# Substitutions in a minibinder against a HEPN domain-containing protein

The target is a HEPN domain-containing protein from Planctomycetota.

Target sequence: MKNPNNCESSYKKALQKLQTANSCIDYANYGLNSGSMINWVCNEMGSALMWAMEAWLLAHGYSSDFSNWGSMRMQFREYAPETLWLKISNVLSELNFLDVVLLGDPYIDCLPRWPIEKWKSEAYICLSEVKVIISKINEDVISNKP

Starting binder: FFFFFFFFKDPEQHEAYRKVQEVLDKKGEEAKKLVKKFRKEVRRLQESGKDEEILKFLKEFLKELQ

The two are predicted to dock like this:
């Protein structure tokens, strides 16, 4: 249920979360461009989406059980536009797959062996999708300024 | 979702995680077992709800790497 008290403090917190999300994007860009710290790229993109979802909730007056990412995601799924949630959910699944392909997992035997350049190509596609999603959320948050 | 990478809501945890991975990245292939050990322990702590122990583990692990 939406909390009608969308105060200026929550708006400012939402902007701070978006700034944090953009910092994660910059870090992912750096990792892909430099080839350094490649193991972080999926984590940073995923974190960017998490902070963006929290920002959306704060800006729309939803109260903050935000110490728990799981509870935050369920609240976002409940109240955000379905198409926005589905886009975010799909990208998170793609990021999870990319991370597993890169680092391997002892419990998953049949992972593809990709050249690093194919992996980077797929990761750049995800990064582009993350940037689009965060831009849309940023526009929504700004338009919802109290 | 089933995630094989980690999201850290606490900014201090996030930064500590970044530092560990920077050191592991520099070690290359020699760090492969350490990367797997690190991921398993972080995941175990997150799944058990021991968020306060995550930062302690990250700092201790970083010390051992350096």
């Amino acid at each position: 249920m939406k909390n009608p008290n969308n105060c200026e403090s929550s708006y400012k917190k939402a902007l701070q979360k978006l700034q944090t999300a953009n910092s994660c994007i910059d870090y992912a860009n750096y990792g892909l461009n430099s080839g350094s710290m490649i193991n972080w790229v999926c984590n940073e993109m995923g974190s960017a989406l998490m902070w963006a979802m929290e920002a959306w909730l704060l800006a729309h007056g939803y109260s903050s059980d935000f110490s728990n990412w799981g509870s935050m995601r369920m609240q976002f799924r409940e109240y955000a536009p379905e198409t926005l949630w589905l886009k975010i959910s799909n990208v998170l699944s793609e990021l999870n797959f990319l991370d597993v392909v890169l680092l391997g997992d002892p419990y998953i035997d049949c992972l593809p062996r990709w050249p690093i350049e194919k992996w980077k190509s797929e990761a750049y596609i995800c990064l582009s999708e993350v940037k689009v999603i965060i831009s849309k959320i940023n526009e929504d948050v700004i338009s919802n300024k109290p | 979702f089933f995630f094989f990478f980690f999201f850290f809501k606490d900014p201090e945890q996030h930064e500590a995680y970044r530092k560990v991975q920077e050191v592991l990245d520099k070690k290359g292939e020699e760090a492969k077992k350490l990367v797997k050990k690190f991921r398993k322990e972080v995941r175990r702590l997150q799944e058990s709800g021991k968020d306060e122990e995550i930062l302690k583990f990250l700092k201790e692990f970083l010390k051992e790497l350096q």

The effect of each sequence change is inferred from modelling, so structures and outcomes alike are computed, not measured.

## Round 1: p.Phe6Tyr and p.Tyr17His

What follows from exchanging aromatic rings in the binder's N-terminal loop and first helix?

The pair is predicted to be neutral, so the starting design remains the parent. Phe6 makes a backbone hydrogen bond to target Asn43, whereas Tyr6 only grazes Trp40, Asn43 and Trp69. His17 rests against target Trp40, as Tyr17 does. Binder His14 loses a hydrogen bond, but Leu24 and Val35 reach Trp40, perhaps compensating.

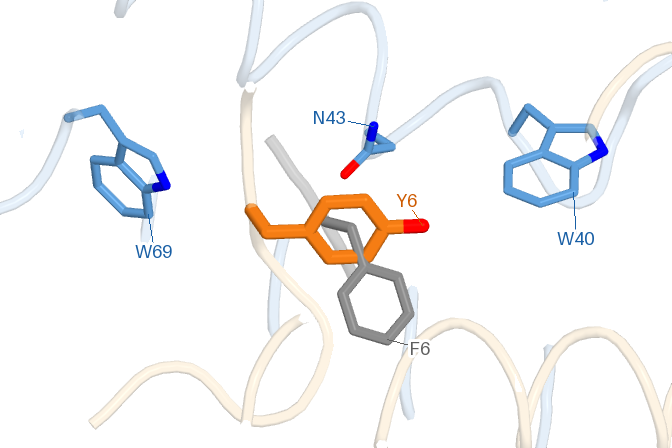
p.Phe6Tyr beside Trp40, Asn43 and Trp69, with the old side chain gray, the new one orange and target residues blue. The close-ups each come from a single predicted structure, whose polar contacts are dashed; a bond that most other predictions lack is treated as absent in the text.

## Round 2: p.Phe7Gln and p.Arg18Ile

How does the binder fare with a polar loop residue at 7 and a hydrophobic helix residue at 18?

It ranks worse and is set aside. In the parent, Phe7 lies against target Gly46, Ser47, Met50 and Trp69, while Arg18 lies against Tyr27 and forms a salt bridge with Glu44. The variant cannot be placed reliably. Losing either the ring or the charge could be responsible.

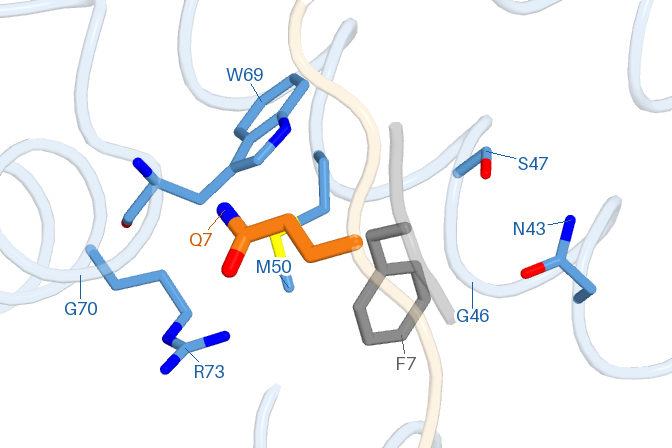
p.Phe7Gln laid onto the parent's pose, near target Gly46, Ser47, Met50 and Trp69.

## Round 3: p.His14Val and p.Arg18Val

What do two valines in the first helix do?

Predicted affinity decreases, and the parent stays. Binder His14 and Arg18 both engage target Glu44, through a hydrogen bond and a salt bridge respectively. Valine can supply neither, which may explain why no dependable binding mode emerges.

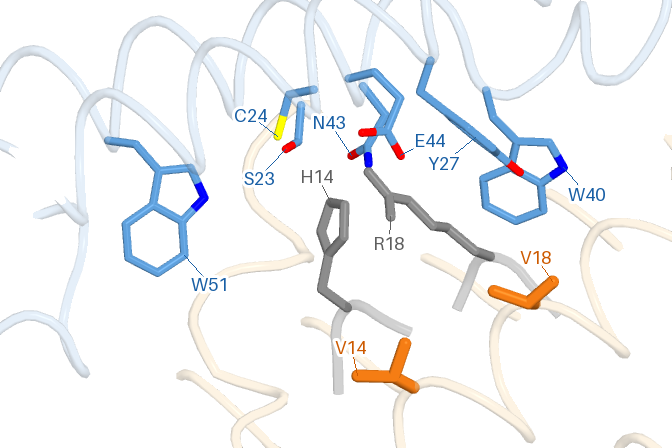
p.His14Val and p.Arg18Val near target Tyr27, Glu44 and Trp51.

## Round 4: p.Phe1His and p.Arg18Ile

What if isoleucine at 18 comes with histidine at the N-terminus?

The combination is predicted to be deleterious and is dropped. The parent's Phe1 touches target Ser89 and Leu92, but the variant's placement is too uncertain to assign contacts. Removal of Arg18 is common to rounds 2 to 4, making its salt bridge a suspect, although it is never changed alone.

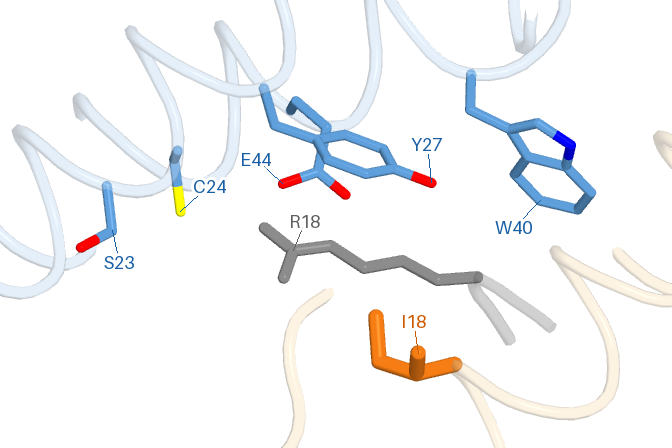
p.Arg18Ile near target Tyr27, Trp40 and Glu44.

## Round 5: p.Phe4Tyr

What does a hydroxyl on this loop ring change?

Predicted affinity is essentially unchanged, and the parent is retained. Tyr4 keeps the backbone hydrogen bond to target Asn96 and the packing on Val100, but loses packing against Asn96 and Ile108. The site appears to tolerate either ring.

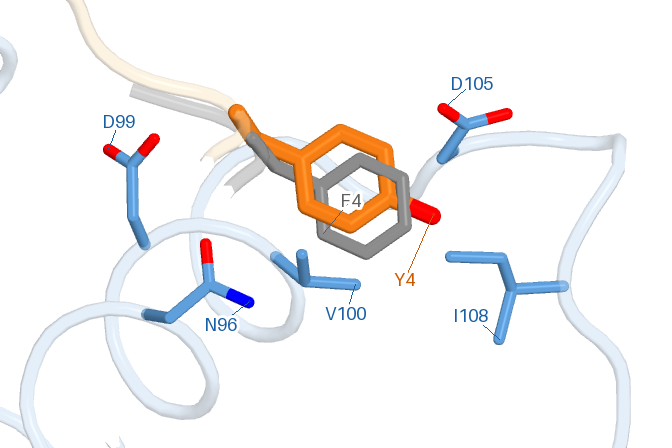
p.Phe4Tyr among target Asn96, Val100 and Ile108.

## Round 6: p.Phe1Ile and p.Lys40Ser

How do isoleucine at the N-terminus and serine in the second helix compare with the parent?

They rank about level and are not adopted. Ile1 gives up target Ser89 and Leu92 and only brushes Arg73. Neither lysine nor serine at binder position 40 has a lasting contact. The first ring therefore seems dispensable, though new packing of binder Leu24 and Val35 on target Trp40 could mask a cost.

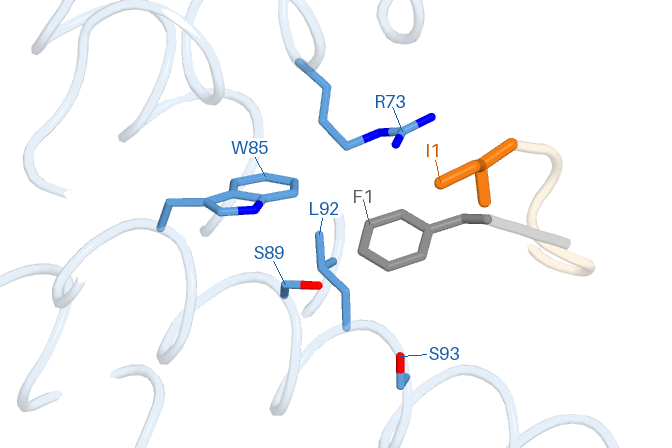
p.Phe1Ile near target Arg73, Ser89 and Leu92.

## Round 7: p.Asp10Ser

What is the effect of removing a negative charge just before the first helix?

The substitution is predicted to be neutral, leaving the parent in place. Neither side chain engages the target consistently. Binder Lys9 loses its salt bridge to target Glu54, while Arg18 gains a hydrogen bond to Ser23, and such shifts may cancel.

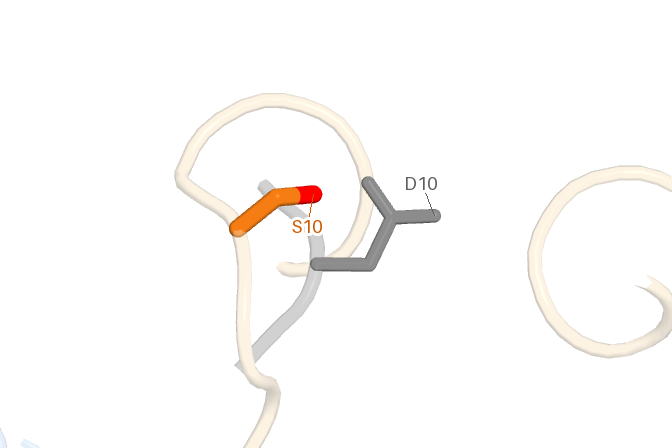
p.Asp10Ser, with no target residue close enough to be drawn.

## Round 8: p.Gln21Met

What happens when an amide in the first helix becomes a thioether?

The modelled interface improves, and this variant becomes the parent. Gln21 already lies against target Trp40; Met21 keeps that contact and also reaches Asn39. A flexible, nonpolar side chain probably suits the indole ring better, since it can cover it without burying a polar amide.

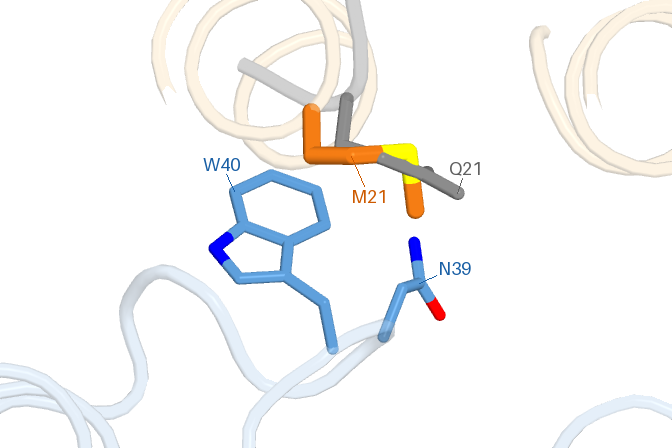
p.Gln21Met beside target Asn39 and Trp40.

## Round 9: p.Pro11Glu and p.Glu22Met

How does the first helix respond to glutamate at its start and methionine further along?

Predicted affinity increases greatly, and both substitutions are carried forward. Pro11 has no persistent contact, but Glu11 hydrogen-bonds to target Thr20 and packs against it and Trp51. Glu22 touches target Met37, whereas Met22 settles against Tyr27, Tyr30 and Trp40, an aromatic cluster that plausibly prefers a nonpolar neighbor. Binder His14 also gains packing on Trp51. Either substitution, or both, may account for the gain.

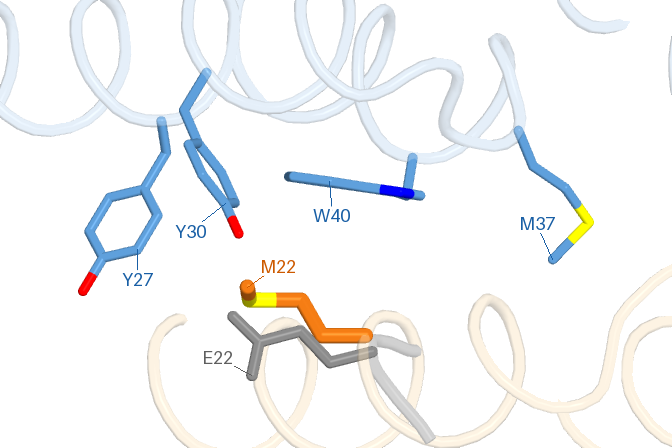
p.Glu22Met with target Tyr27, Tyr30, Met37 and Trp40.

## Round 10: p.Glu11Arg and p.Asp25Gln

What comes of replacing these two acids in the first helix?

The variant ranks far worse and is discarded. In the parent, Glu11 bonds to target Thr20, and Asp25 hydrogen-bonds to Ser36, Trp40 and the Met37 backbone. The variant has no reliable placement. Arginine cannot stand in as a hydrogen-bond acceptor, and glutamine is longer and uncharged, so either polar anchor may be disrupted.

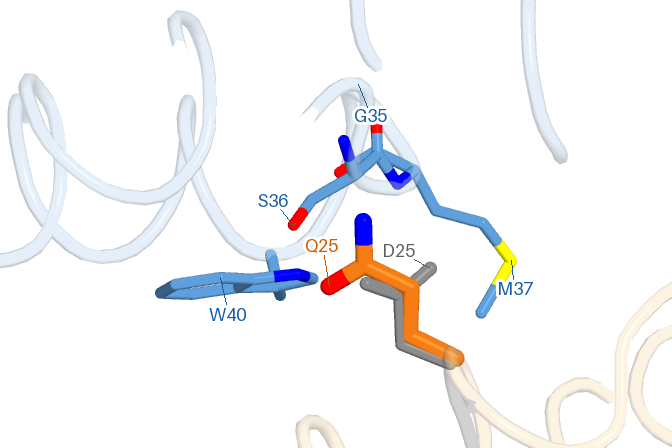
p.Asp25Gln laid onto the parent's pose, near target Ser36, Met37 and Trp40.

## Round 11: p.Arg18Lys and p.Val35Met

What about lysine in the first helix together with methionine in the second?

This pair is expected to reduce affinity sharply, so the parent stands. Arg18 packs on target Tyr27 and pairs with Glu44, while Val35 has no regular contact. The model cannot position the variant with confidence. Lysine keeps the charge but lacks the flat guanidinium group, which may matter here; the bulkier Met35 could also be at fault.

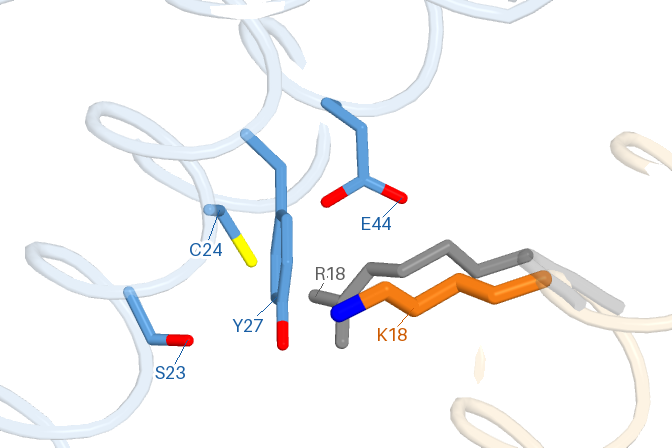
p.Arg18Lys near target Ser23, Tyr27 and Glu44.

## Round 12: p.Phe8Tyr and p.Asp25Lys

How does a loop tyrosine fare alongside a charge reversal in the first helix?

The modelled interface deteriorates severely, and neither change is kept. Phe8 only skims target Trp51 and Trp69, whereas Asp25 holds the region around Ser36. With the variant's position unresolved, the cause is uncertain, but lysine cannot accept the hydrogen bonds that aspartate can.

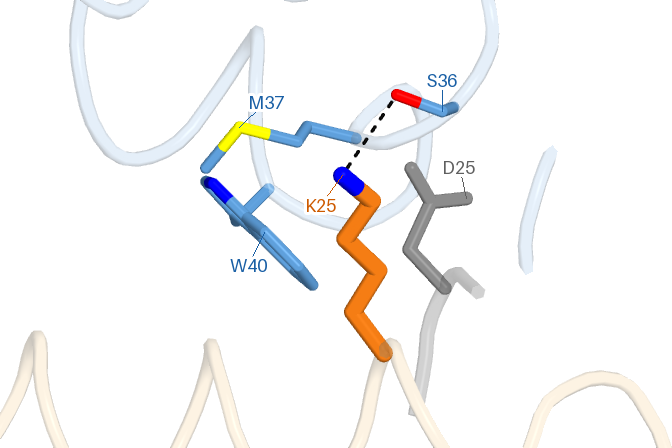
p.Asp25Lys near target Ser36, Met37 and Trp40.

## Round 13: p.Phe8Asn and p.Arg39Gln

What do amides in the loop and second helix bring?

Predicted affinity decreases steeply, and the parent is kept. Asn8 trades Phe8's glancing contacts for a backbone hydrogen bond to target Trp69. Gln39 loses Arg39's salt bridge to target Asp99 and only just reaches Trp40 and Leu103. The missing charge pair is a plausible cause, though both variants that alter Phe8 rank far worse, so that ring may matter too.

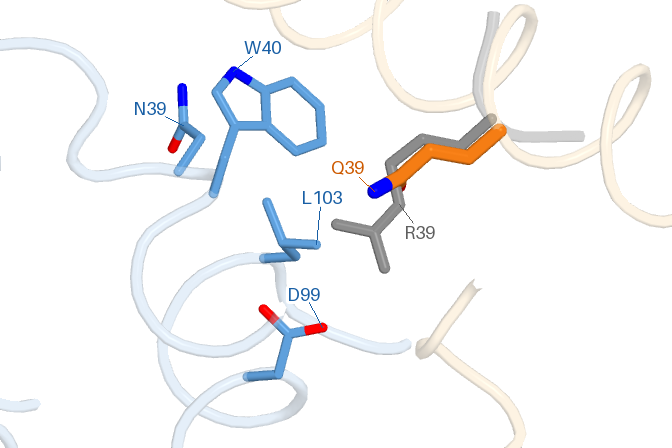
p.Arg39Gln near target Trp40, Asp99 and Leu103.

## Round 14: p.Phe2Lys and p.Ala31Gly

What results from lysine in the loop and glycine in the second helix?

Together they are predicted to be beneficial, giving a new parent. Lys2 keeps Phe2's backbone hydrogen bond to target Asn96, which needs no particular side chain. Position 31 has no stable contact before or after. Binder Phe4 gains packing on target Ile108, and Lys32 on Met37, suggesting an indirect effect that the substituted residues' own contacts do not explain.

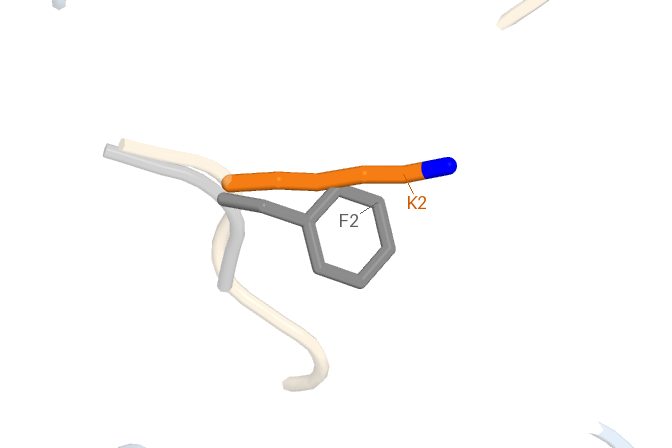
p.Phe2Lys, with no target residue near enough to be drawn.

## Round 15: p.Arg43Val

What does valine do at this position in the second helix?

It is expected to reduce affinity greatly and is rejected. Neither residue holds a contact with the target, so there is no direct explanation. Elsewhere, binder Phe4, Phe5 and Met22 lose packing on target Ile108, Gly46 and Tyr27 respectively. Valine's low helix propensity or the lost charge might unsettle the binder.

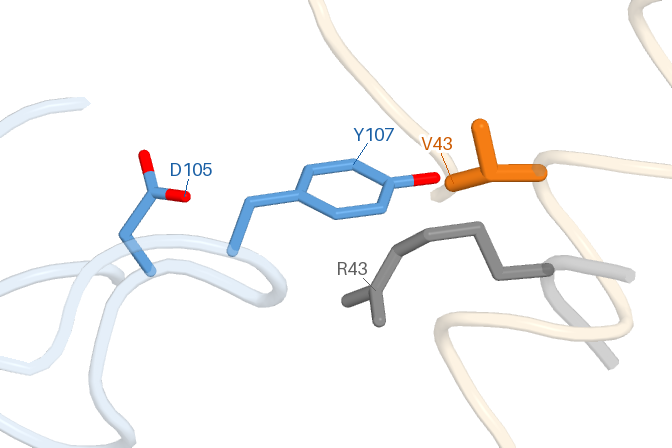
p.Arg43Val near target Asp105 and Tyr107.

## Round 16: p.Met21Arg

How does arginine compare with methionine at this first-helix position?

It ranks far worse, so Met21 stays. Arg21 still lies against target Trp40 and adds a hydrogen bond to the Asn39 backbone, but neighboring binder Met22 loses Tyr27 and Tyr30. The extra bond apparently cannot repay the disturbed packing. As in round 8, the nonpolar side chain is favored.

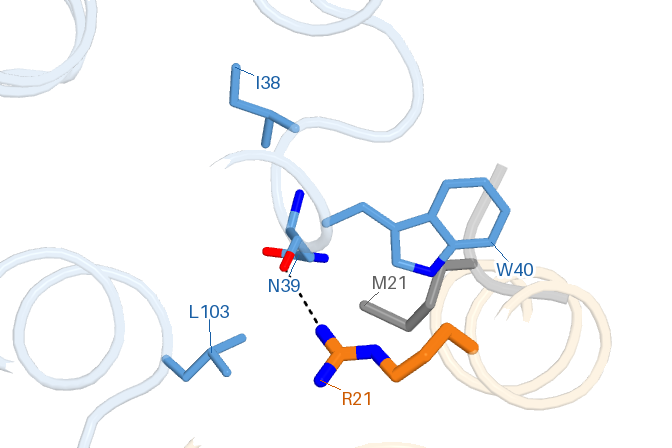
p.Met21Arg beside target Asn39 and Trp40.

## Round 17: p.Phe7Leu and p.Glu11Arg

What is the outcome of leucine in the loop with arginine at the start of the first helix?

The pair is predicted to be strongly deleterious and is not kept. The binder shifts on the target, and Leu7 retains none of Phe7's contacts. Arg11 keeps target Trp51 and gains a salt bridge to Glu54 and a backbone hydrogen bond to Ser67, but loses Thr20 and sits near the like-charged Lys17. Both substitutions could contribute, consistent with rounds 2 and 10.

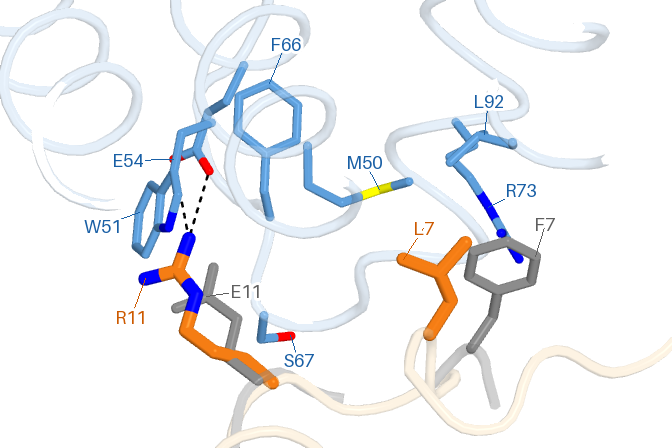
p.Phe7Leu and p.Glu11Arg near target Met50, Trp51, Glu54 and Ser67, with the parent laid onto the new pose.

## What this target wants from a binder

The best design comes from round 14 and carries p.Phe2Lys, p.Pro11Glu, p.Gln21Met, p.Glu22Met and p.Ala31Gly. It ranks far better than the start, with a confidently modelled interface.

Final binder: FKFFFFFFKDEEQHEAYRKVMMVLDKKGEEGKKLVKKFRKEVRRLQESGKDEEILKFLKEFLKELQ

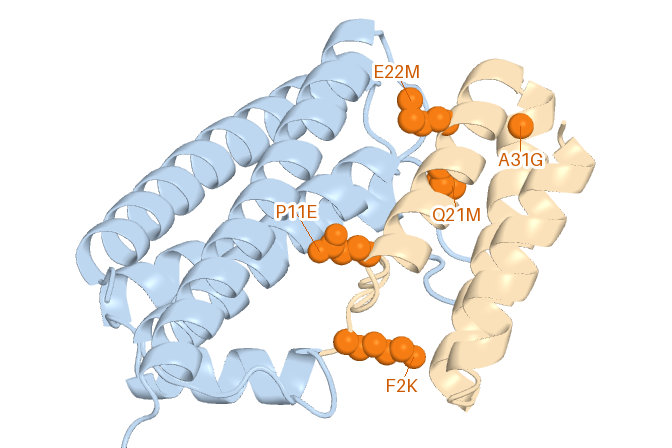
The final complex, with the target pale blue, the binder pale orange and side chains that differ from the start as orange spheres.

The predictions favor an aromatic binder loop, with Phe3, Phe5 and Phe7 covering the target surface around Met50, Trp69, Leu92 and Leu95, and backbone hydrogen bonds reaching Asn43, Asn96 and Asp99. Positions 1, 2, 4, 6 and 10 appear more permissive.

In the first helix, they favor methionines at 21 and 22 against target Trp40 and, for Met22, Tyr27 and Tyr30. Polar partners surround this patch: binder Glu11 for target Thr20, His14 and Arg18 for Glu44, Asp25 for Ser36 and Trp40, and the second helix's Arg39 for Asp99. Support for these, and for Met22 and Phe7, comes from paired substitutions and is therefore less certain.

The predictions argue against removing those polar partners, replacing Phe7 or Phe8, or putting arginine at 21. They also disfavor valine at binder position 43, even though that position makes no steady contact.